The target is the lysozyme inhibitor LprI-like N-terminal domain-containing protein from an unclassified Hyphomonas.

Target sequence: MRFLLIAAWVGISTAAVHAEESPPADDWKTPAIEQVEACRQIGTIDHGPSEDCIGLIVAACPGKNGSTSSMVECFEIERQYWASQIAAPLRTLRDYKARYDSDDEYAVAPRLDTYQQNWEVWLRNKCDFAGLRYGRGSIGRITRGLCEMRTTGERVLELELMVRQDVRQ

Starting minibinder sequence: MIDFEGKTPKEVVKIVMASIDDYTKDELYEAATWLIENGGIEIDGVEDLDEDQLKEVLEMLWYNLR

Folding the sequences together gives this model.
Amino acid sequence: MRFLLIAAWVGISTAAVHAEESPPADDWKTPAIEQVEACRQIGTIDHGPSEDCIGLIVAACPGKNGSTSSMVECFEIERQYWASQIAAPLRTLRDYKARYDSDDEYAVAPRLDTYQQNWEVWLRNKCDFAGLRYGRGSIGRITRGLCEMRTTGERVLELELMVRQDVRQ
Amino acid sequence: MIDFEGKTPKEVVKIVMASIDDYTKDELYEAATWLIENGGIEIDGVEDLDEDQLKEVLEMLWYNLR
């Protein structure tokens, strides 16, 4: 078949991309993430990231009040978002520091990966303890989930501040 | 005393968190139990908490009820 099929495919793909920008009626995560990212831009522009941005995905989560399991799931969804945001600032810090780490014992880049691994162990221990403080009640599962979400979000904001301070100077 | 009459859980948690340091332990316990019962939250384990733990529970409830 002739070149007309090739031209039709190109035009269809462009229109389909714009038509898919509207979320489905039950897609609550995309607008919630957009709200978090808008919040983070404001804090970053002024004086570093705002801790007020943490919890905004939970606020939009359908299960945020109900069973213990549904509430824990909402905290885990936002924790996963924040966890997904760790790699980029870490990579930026590692790459910048590796270029300017000389051959001295104060090199930062190799220590950064070790610190992050130790932070992950610390997070688990911190939040296990935060839940255990409440004994056997179901509230301990929820306080653990909150601890994990907040602490992960705070780590992202901390790493982004380090990027702002170290890479841009 | 916290006035729950005619208020939603969202309104109550906002009021309580705005003045969290002004309440007694008994008032914090009353607010937490009211929010759990009226917010449709299915948790237990708040009966023996101290004042600082009750404030942490109310902060948790704020994330879930706001």

The structures and binding effects described here may be plausible, but all are computed and none is measured.

## Mutant 1: Val46 to Thr

Against the target, the binder carrying Val46 to Thr is predicted to perform far better than the starting design. In this loop position, valine only grazes the target's Ile139, whereas threonine rests against it. Nearby, the binder's Asp44 gains a main-chain hydrogen bond with the target's Ser138. Threonine keeps valine's branched shape but swaps a methyl for a hydroxyl, which may help the loop settle. This mutant becomes the running best.

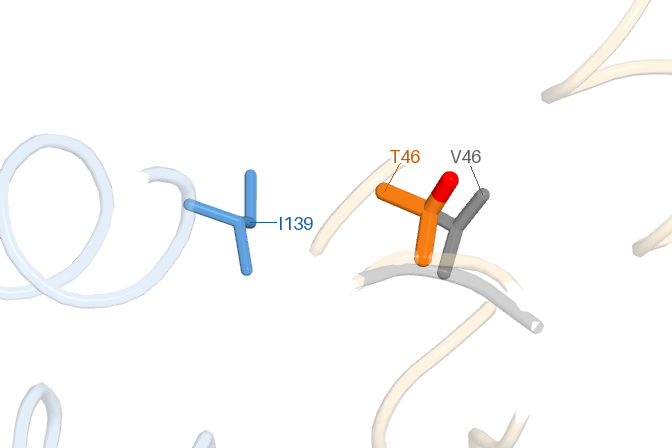
Val46 to Thr beside the target's Ile139, with the old side chain in gray, the new one in orange and target residues in blue. These views use one predicted model apiece and draw its polar contacts as dashes; the description keeps to bonds found in a majority of the models.

## Mutant 2: Tyr63 to Phe

Set against the running best, Tyr63 to Phe shows about the same predicted binding. Tyrosine, on the binder's third helix, lies against the target's Gly55, Phe75, Leu146 and Met149. Phenylalanine keeps these contacts and also touches the target's Arg150, suggesting that the hydroxyl contributes little. The running best keeps tyrosine.

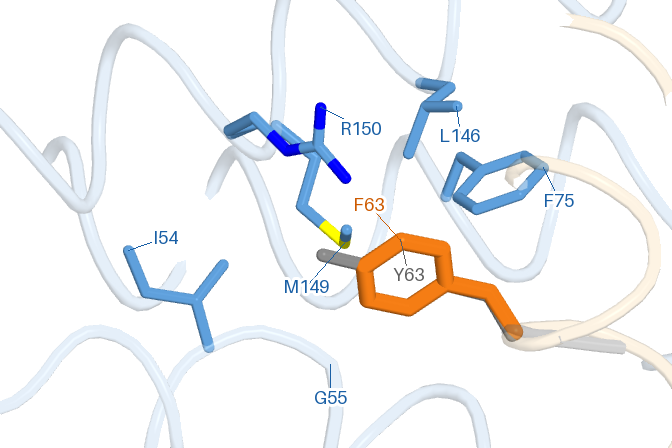
Tyr63 to Phe among the target's Gly55, Phe75, Leu146, Met149 and Arg150.

## Mutant 3: Glu42 to Leu

According to the prediction, Glu42 to Leu greatly decreases binding. This loop residue runs along the target's Gly66, Ser67 and Thr68, hydrogen bonding through its backbone. Leucine preserves much of that arrangement, but the pairing with the main chain of Thr68 goes, and the binder's Thr46 loses its hold on the target's Ile139. A hydrophobic side chain here may shift the loop. Glutamate stays.

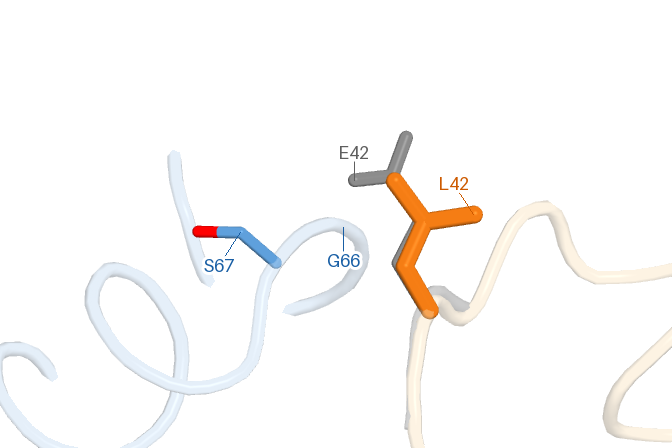
Glu42 to Leu next to the target's Gly66 and Ser67.

## Mutant 4: Arg66 to Lys

The predicted effect of Arg66 to Lys is weaker binding than in the running best. At the binder's C-terminus, arginine donates a hydrogen bond to the backbone of the target's Gly55. Lysine loses it, keeping only the bond from its own backbone to the target's Lys64. Both side chains are positive, so arginine's reach and its guanidinium group probably matter beyond charge alone. Arginine is retained.

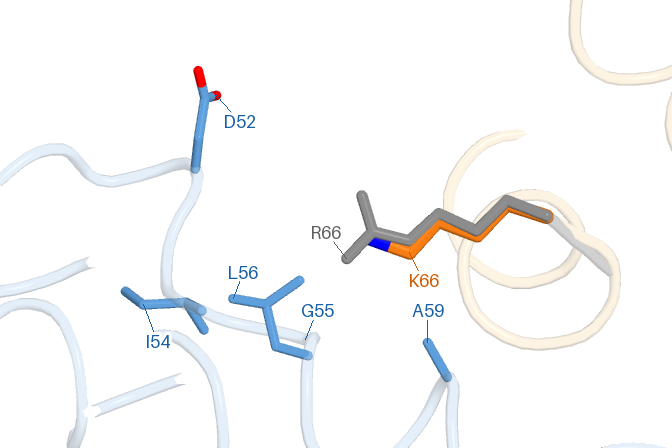
Arg66 to Lys near the target's Asp52, Ile54 and Gly55.

## Mutant 5: Met60 to Val and Asn64 to Leu

Once Met60 to Val and Asn64 to Leu are introduced into the third helix, the modelled interaction strengthens. Methionine touches the target's Phe75, Ile139 and Ile142, while valine meets Ile142, Thr143 and Leu146. Leucine gives up asparagine's hydrogen bond to the backbone of the target's Lys64 but still nestles against Lys64, Met71 and Phe75.

Elsewhere, the binder's Glu56 gains contact with the target's Thr143, and the binder's Arg66 loses its bond to the target's Gly55. A better fit to a largely nonpolar surface may outweigh the lost bonds, though neither mutation can be credited separately. Both join Thr46 in the running best.

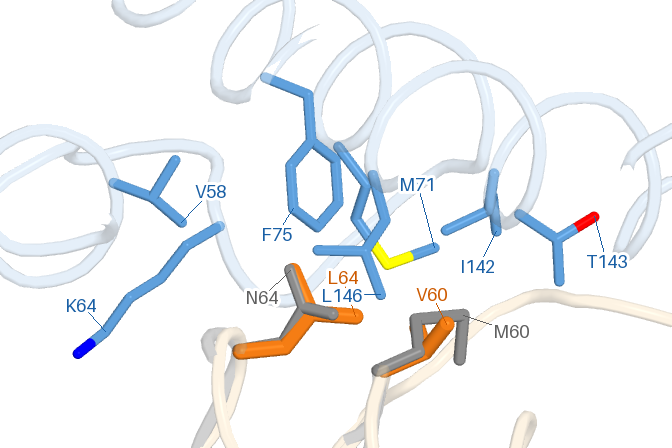
Met60 to Val and Asn64 to Leu with the target's Lys64, Met71, Phe75, Ile142, Thr143 and Leu146.

## Mutant 6: Ile43 to Leu

The Ile43 to Leu form is expected to bind the target less well than the running best. Isoleucine reaches from the binder's loop to the target's Ile142, whereas leucine contacts Ile139 instead. Since these side chains are hydrophobic isomers, the position of the branch is the likely cause. Isoleucine stays.

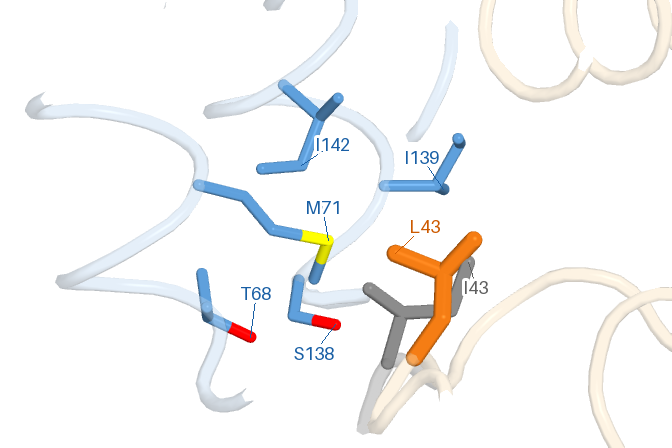
Ile43 to Leu among the target's Met71, Ile139 and Ile142.

## Mutant 7: Leu65 to Ala

Compared with the running best, Leu65 to Ala has inferior predicted binding. Leucine, at the end of the third helix, only brushes the target's Asn65, and alanine scarcely reaches its Lys64. The larger changes are in the binder's Gly39, Ile41 and Glu42, which lose contacts with the target's Asn65 and Gly66. Leucine may therefore support that stretch of the binder indirectly, and it is kept.

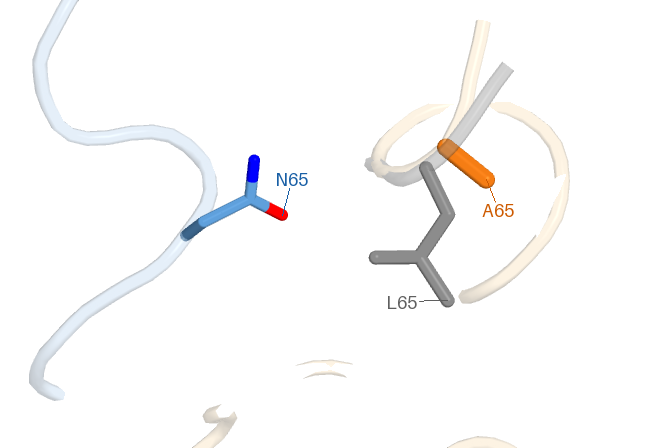
Leu65 to Ala beside the target's Asn65.

## Mutant 8: Asp44 to Leu

In the model, Asp44 to Leu decreases binding. This loop aspartate bonds to the target's Ser138 and Ile139 through its backbone, and to Ser138 through its side chain as well. Leucine's side chain cannot hydrogen bond, and only a backbone bond to Ser138 survives. The binder's Glu42 and Thr46 also lose contacts, suggesting that aspartate anchors the wider loop. The mutation is dropped.

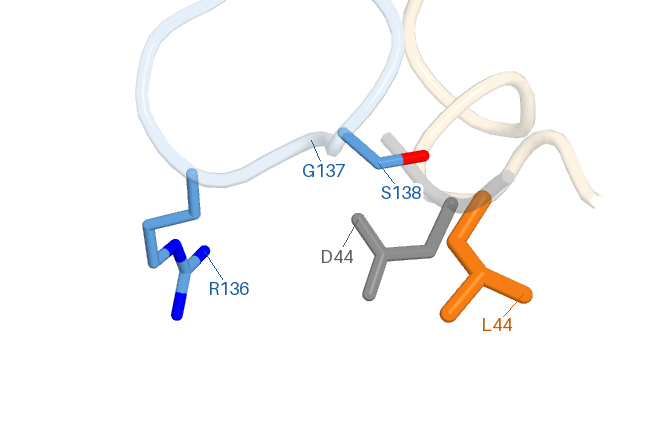
Asp44 to Leu with the target's Arg136, Gly137 and Ser138.

## Mutant 9: Tyr63 to Leu

For Tyr63 to Leu, the computed effect is a large loss of binding relative to the running best. Leucine still touches the target's Phe75 but no longer reaches Gly55, Leu146 or Met149, and the binder also loses contacts with the target's Asn65 and Gly66. Given that phenylalanine is tolerated, the site seems to need a broad aromatic ring, with hydrophobicity alone falling short. Tyrosine remains.

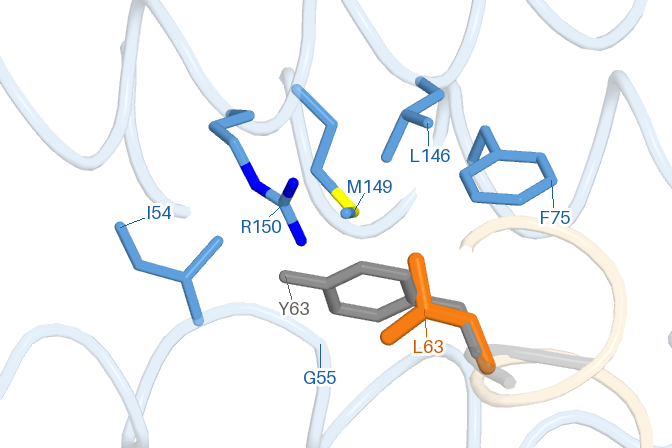
Tyr63 to Leu among the target's Gly55, Phe75, Leu146 and Met149.

## Mutant 10: Tyr63 to Leu and Leu64 to Tyr

With Tyr63 to Leu and Leu64 to Tyr in place, the predicted interaction weakens sharply. The binder's Leu63 again contacts only the target's Phe75. The new tyrosine keeps its position's contacts with the target's Lys64, Met71 and Phe75 and adds hydrogen bonds to Lys64 and the backbone of Met71. Even so, a ring one step along the helix points in another direction and apparently cannot replace the original. Neither mutation is kept.

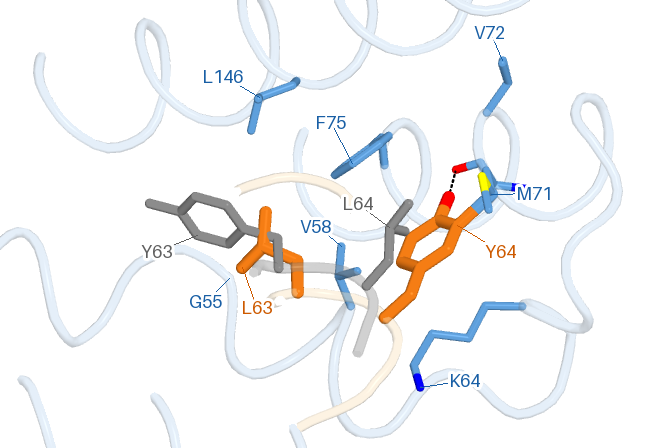
Tyr63 to Leu and Leu64 to Tyr with the target's Gly55, Lys64, Met71, Phe75 and Leu146.

## Mutant 11: Leu64 to Phe

Against the target, Leu64 to Phe is predicted to perform worse than the running best. The ring retains leucine's partners and also reaches the target's Val58 and Cys74. However, the binder's Gly39, Ile41 and Glu42 lose contacts with the target's Asn65 and Gly66. Extra bulk may buy local packing at the expense of the neighboring loop. Leucine stays.

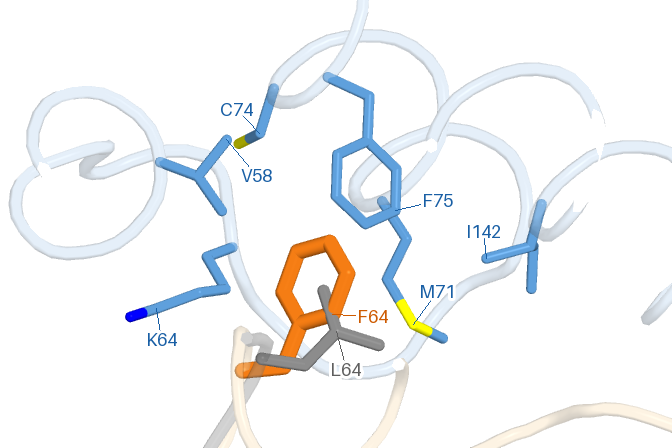
Leu64 to Phe among the target's Val58, Lys64, Met71, Cys74 and Phe75.

## Mutant 12: Glu56 to Asp

When Glu56 to Asp is set against the running best, its computed binding is far inferior. On the third helix, either acid forms a salt bridge with the target's Arg133 and a hydrogen bond with its Tyr134. The shorter aspartate, however, loses the packing against the target's Tyr134 and Thr143, and the binder's Ile41 and Glu42 lose contacts too. The charge is unchanged, so length appears to matter. Glutamate is retained.

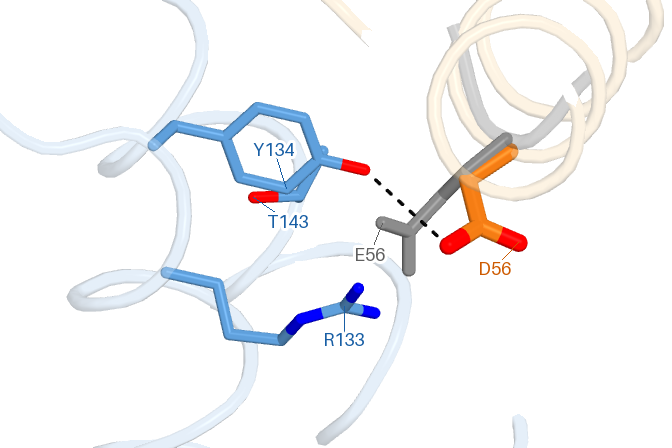
Glu56 to Asp beside the target's Arg133, Tyr134 and Thr143.

## Mutant 13: Glu42 to Gln and Tyr63 to Gln

The model indicates that Glu42 to Gln together with Tyr63 to Gln decreases binding. The binder's Gln42 keeps a backbone bond to the target's Thr68 but leaves Gly66 and Ser67. The binder's Gln63 touches the target's Phe75 and Leu146 but misses Gly55 and Met149. Both sites give up contacts, so the decline cannot be assigned to either alone. The running best is unchanged.

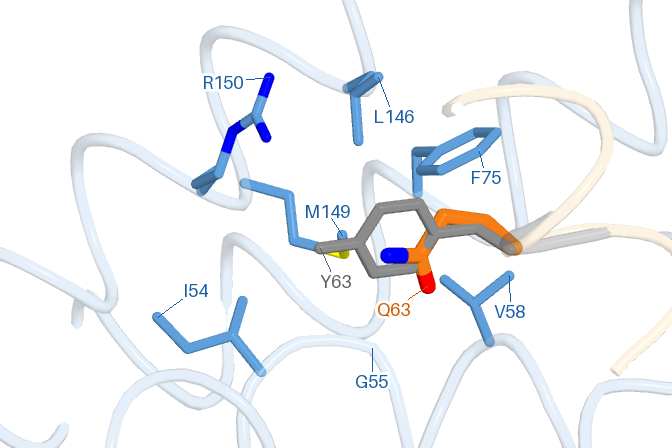
Tyr63 to Gln among the target's Gly55, Phe75, Leu146 and Met149.

## Mutant 14: Gly39 to Asn and Glu42 to Ser

The expected effect of Gly39 to Asn with Glu42 to Ser is reduced binding. Glycine, in the binder's second helix, hydrogen bonds through its backbone to the target's Asn65, which the new asparagine only skims. Serine maintains backbone bonds to the target's Gly66 and Thr68 but lacks glutamate's packing against Gly66 and Ser67. Either change could loosen the hold on this target loop, and neither is carried forward.

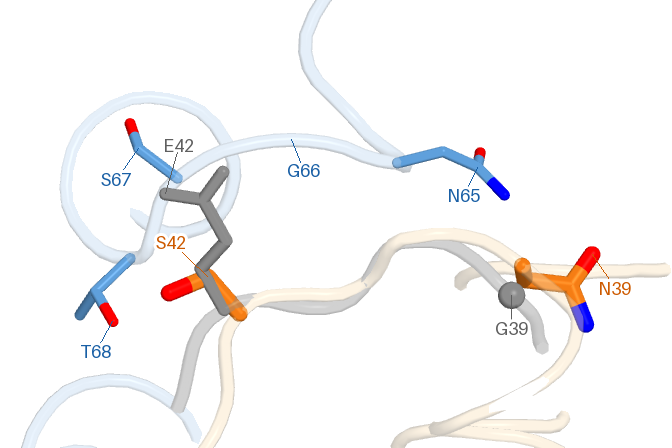
Gly39 to Asn and Glu42 to Ser along the target's Asn65, Gly66, Ser67 and Thr68.

## Mutant 15: Glu56 to Arg and Leu65 to Phe

Once Glu56 to Arg and Leu65 to Phe are introduced, the modelled interaction weakens. Reversing the charge removes the salt bridge to the target's Arg133 and leaves only a glancing contact with its Tyr134. The binder's Asp52 pairs with that Arg133 instead, perhaps softening the loss. Phenylalanine, like leucine, hardly meets the target's Asn65, and its share of the outcome is unknown. Both mutations are dropped.

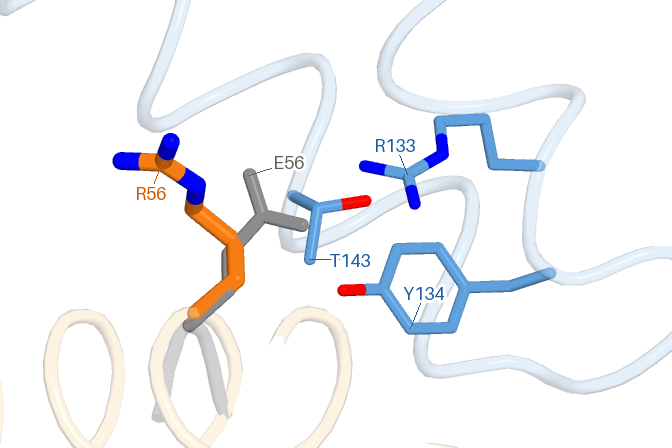
Glu56 to Arg near the target's Arg133, Tyr134 and Thr143.

## Mutant 16: Ile41 to Phe

The Ile41 to Phe form is predicted to bind the target better than the running best. In this loop position, both side chains lie against the target's Asn65 and Met71, and the flat ring may cover them more fully. The binder's Ile43 gains contact with the target's Met71, and the binder's Arg66 bonds to the backbone of the target's Asp52, although the binder's Asp44 loses a side-chain bond to the target's Ser138. Phe41 enters the running best.

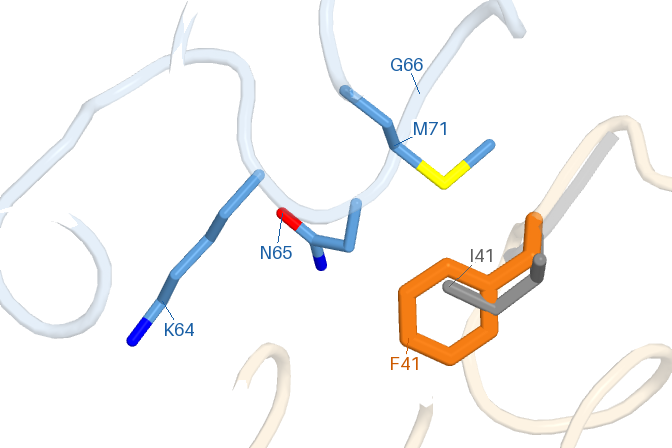
Ile41 to Phe with the target's Lys64, Asn65, Gly66 and Met71.

## Mutant 17: Asp44 to Leu and Leu64 to Phe

Set against the new running best, Asp44 to Leu with Leu64 to Phe shows inferior predicted binding. Leucine loses aspartate's hydrogen bonds to the target's Ser138 and Ile139, while phenylalanine again extends to the target's Val58 and Cys74. Each mutation is unfavorable alone in the previous running best, and the added packing does not appear to make up for the detached loop. Neither is kept.

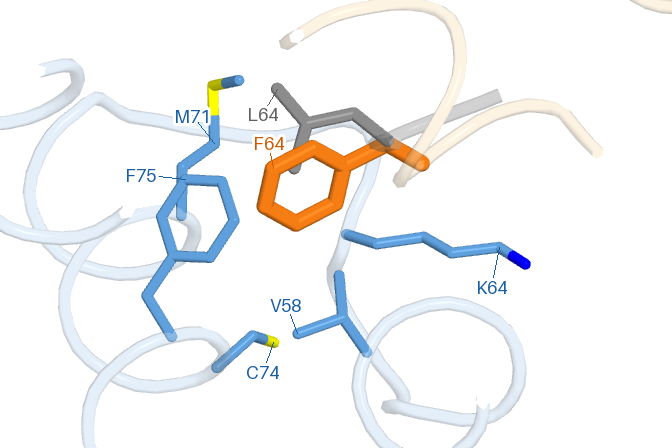
Leu64 to Phe beside the target's Val58, Lys64, Met71, Cys74 and Phe75.

## The overall best design

The best design is mutant 16, which carries Ile41 to Phe, Val46 to Thr, Met60 to Val and Asn64 to Leu. Its predicted binding is far better than that of the starting design, and its interface is modelled with confidence.

Final sequence: MIDFEGKTPKEVVKIVMASIDDYTKDELYEAATWLIENGGFEIDGTEDLDEDQLKEVLEVLWYLLR

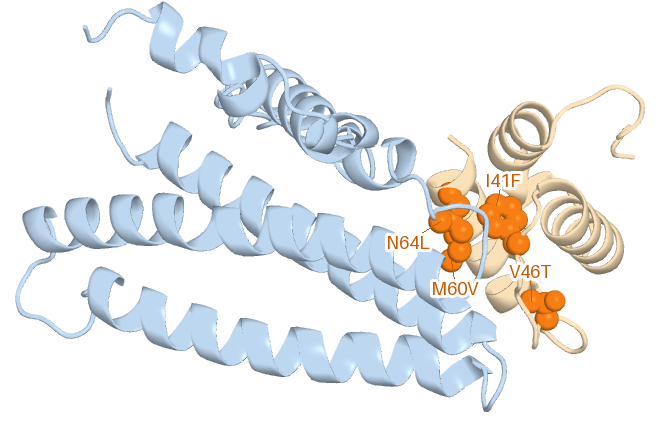
The whole final complex, with the target in pale blue, the binder in pale orange and the side chains that differ from the start as orange spheres.

## What this target wants from a binder

The predictions favor a helix laid across the target's nonpolar surface around Met71, Phe75 and Leu146. On that helix, binder position 63 calls for an aromatic ring, either tyrosine or phenylalanine, and Val60 and Leu64 are favored as a pair. Position 56 suits glutamate, which is long enough both to hydrogen bond with the target's Tyr134 and to lie against it.

They also favor a binder loop whose backbone bonds to the target at Gly66 and Thr68 on one side and at Ser138 and Ile139 on the other. The preferred loop residues are an aromatic Phe41, acidic Glu42 and Asp44, a beta-branched Ile43 and a small, polar Thr46. At the binder's C-terminus, arginine is preferred to lysine for reaching the target's backbone.

The predictions argue against removing the binder's ring at 63, putting a bulky ring at 64, shortening Glu56, or placing leucine at 42, 43 or 44. They also disfavor trimming Leu65 to alanine, even though that residue makes little direct contact with the target.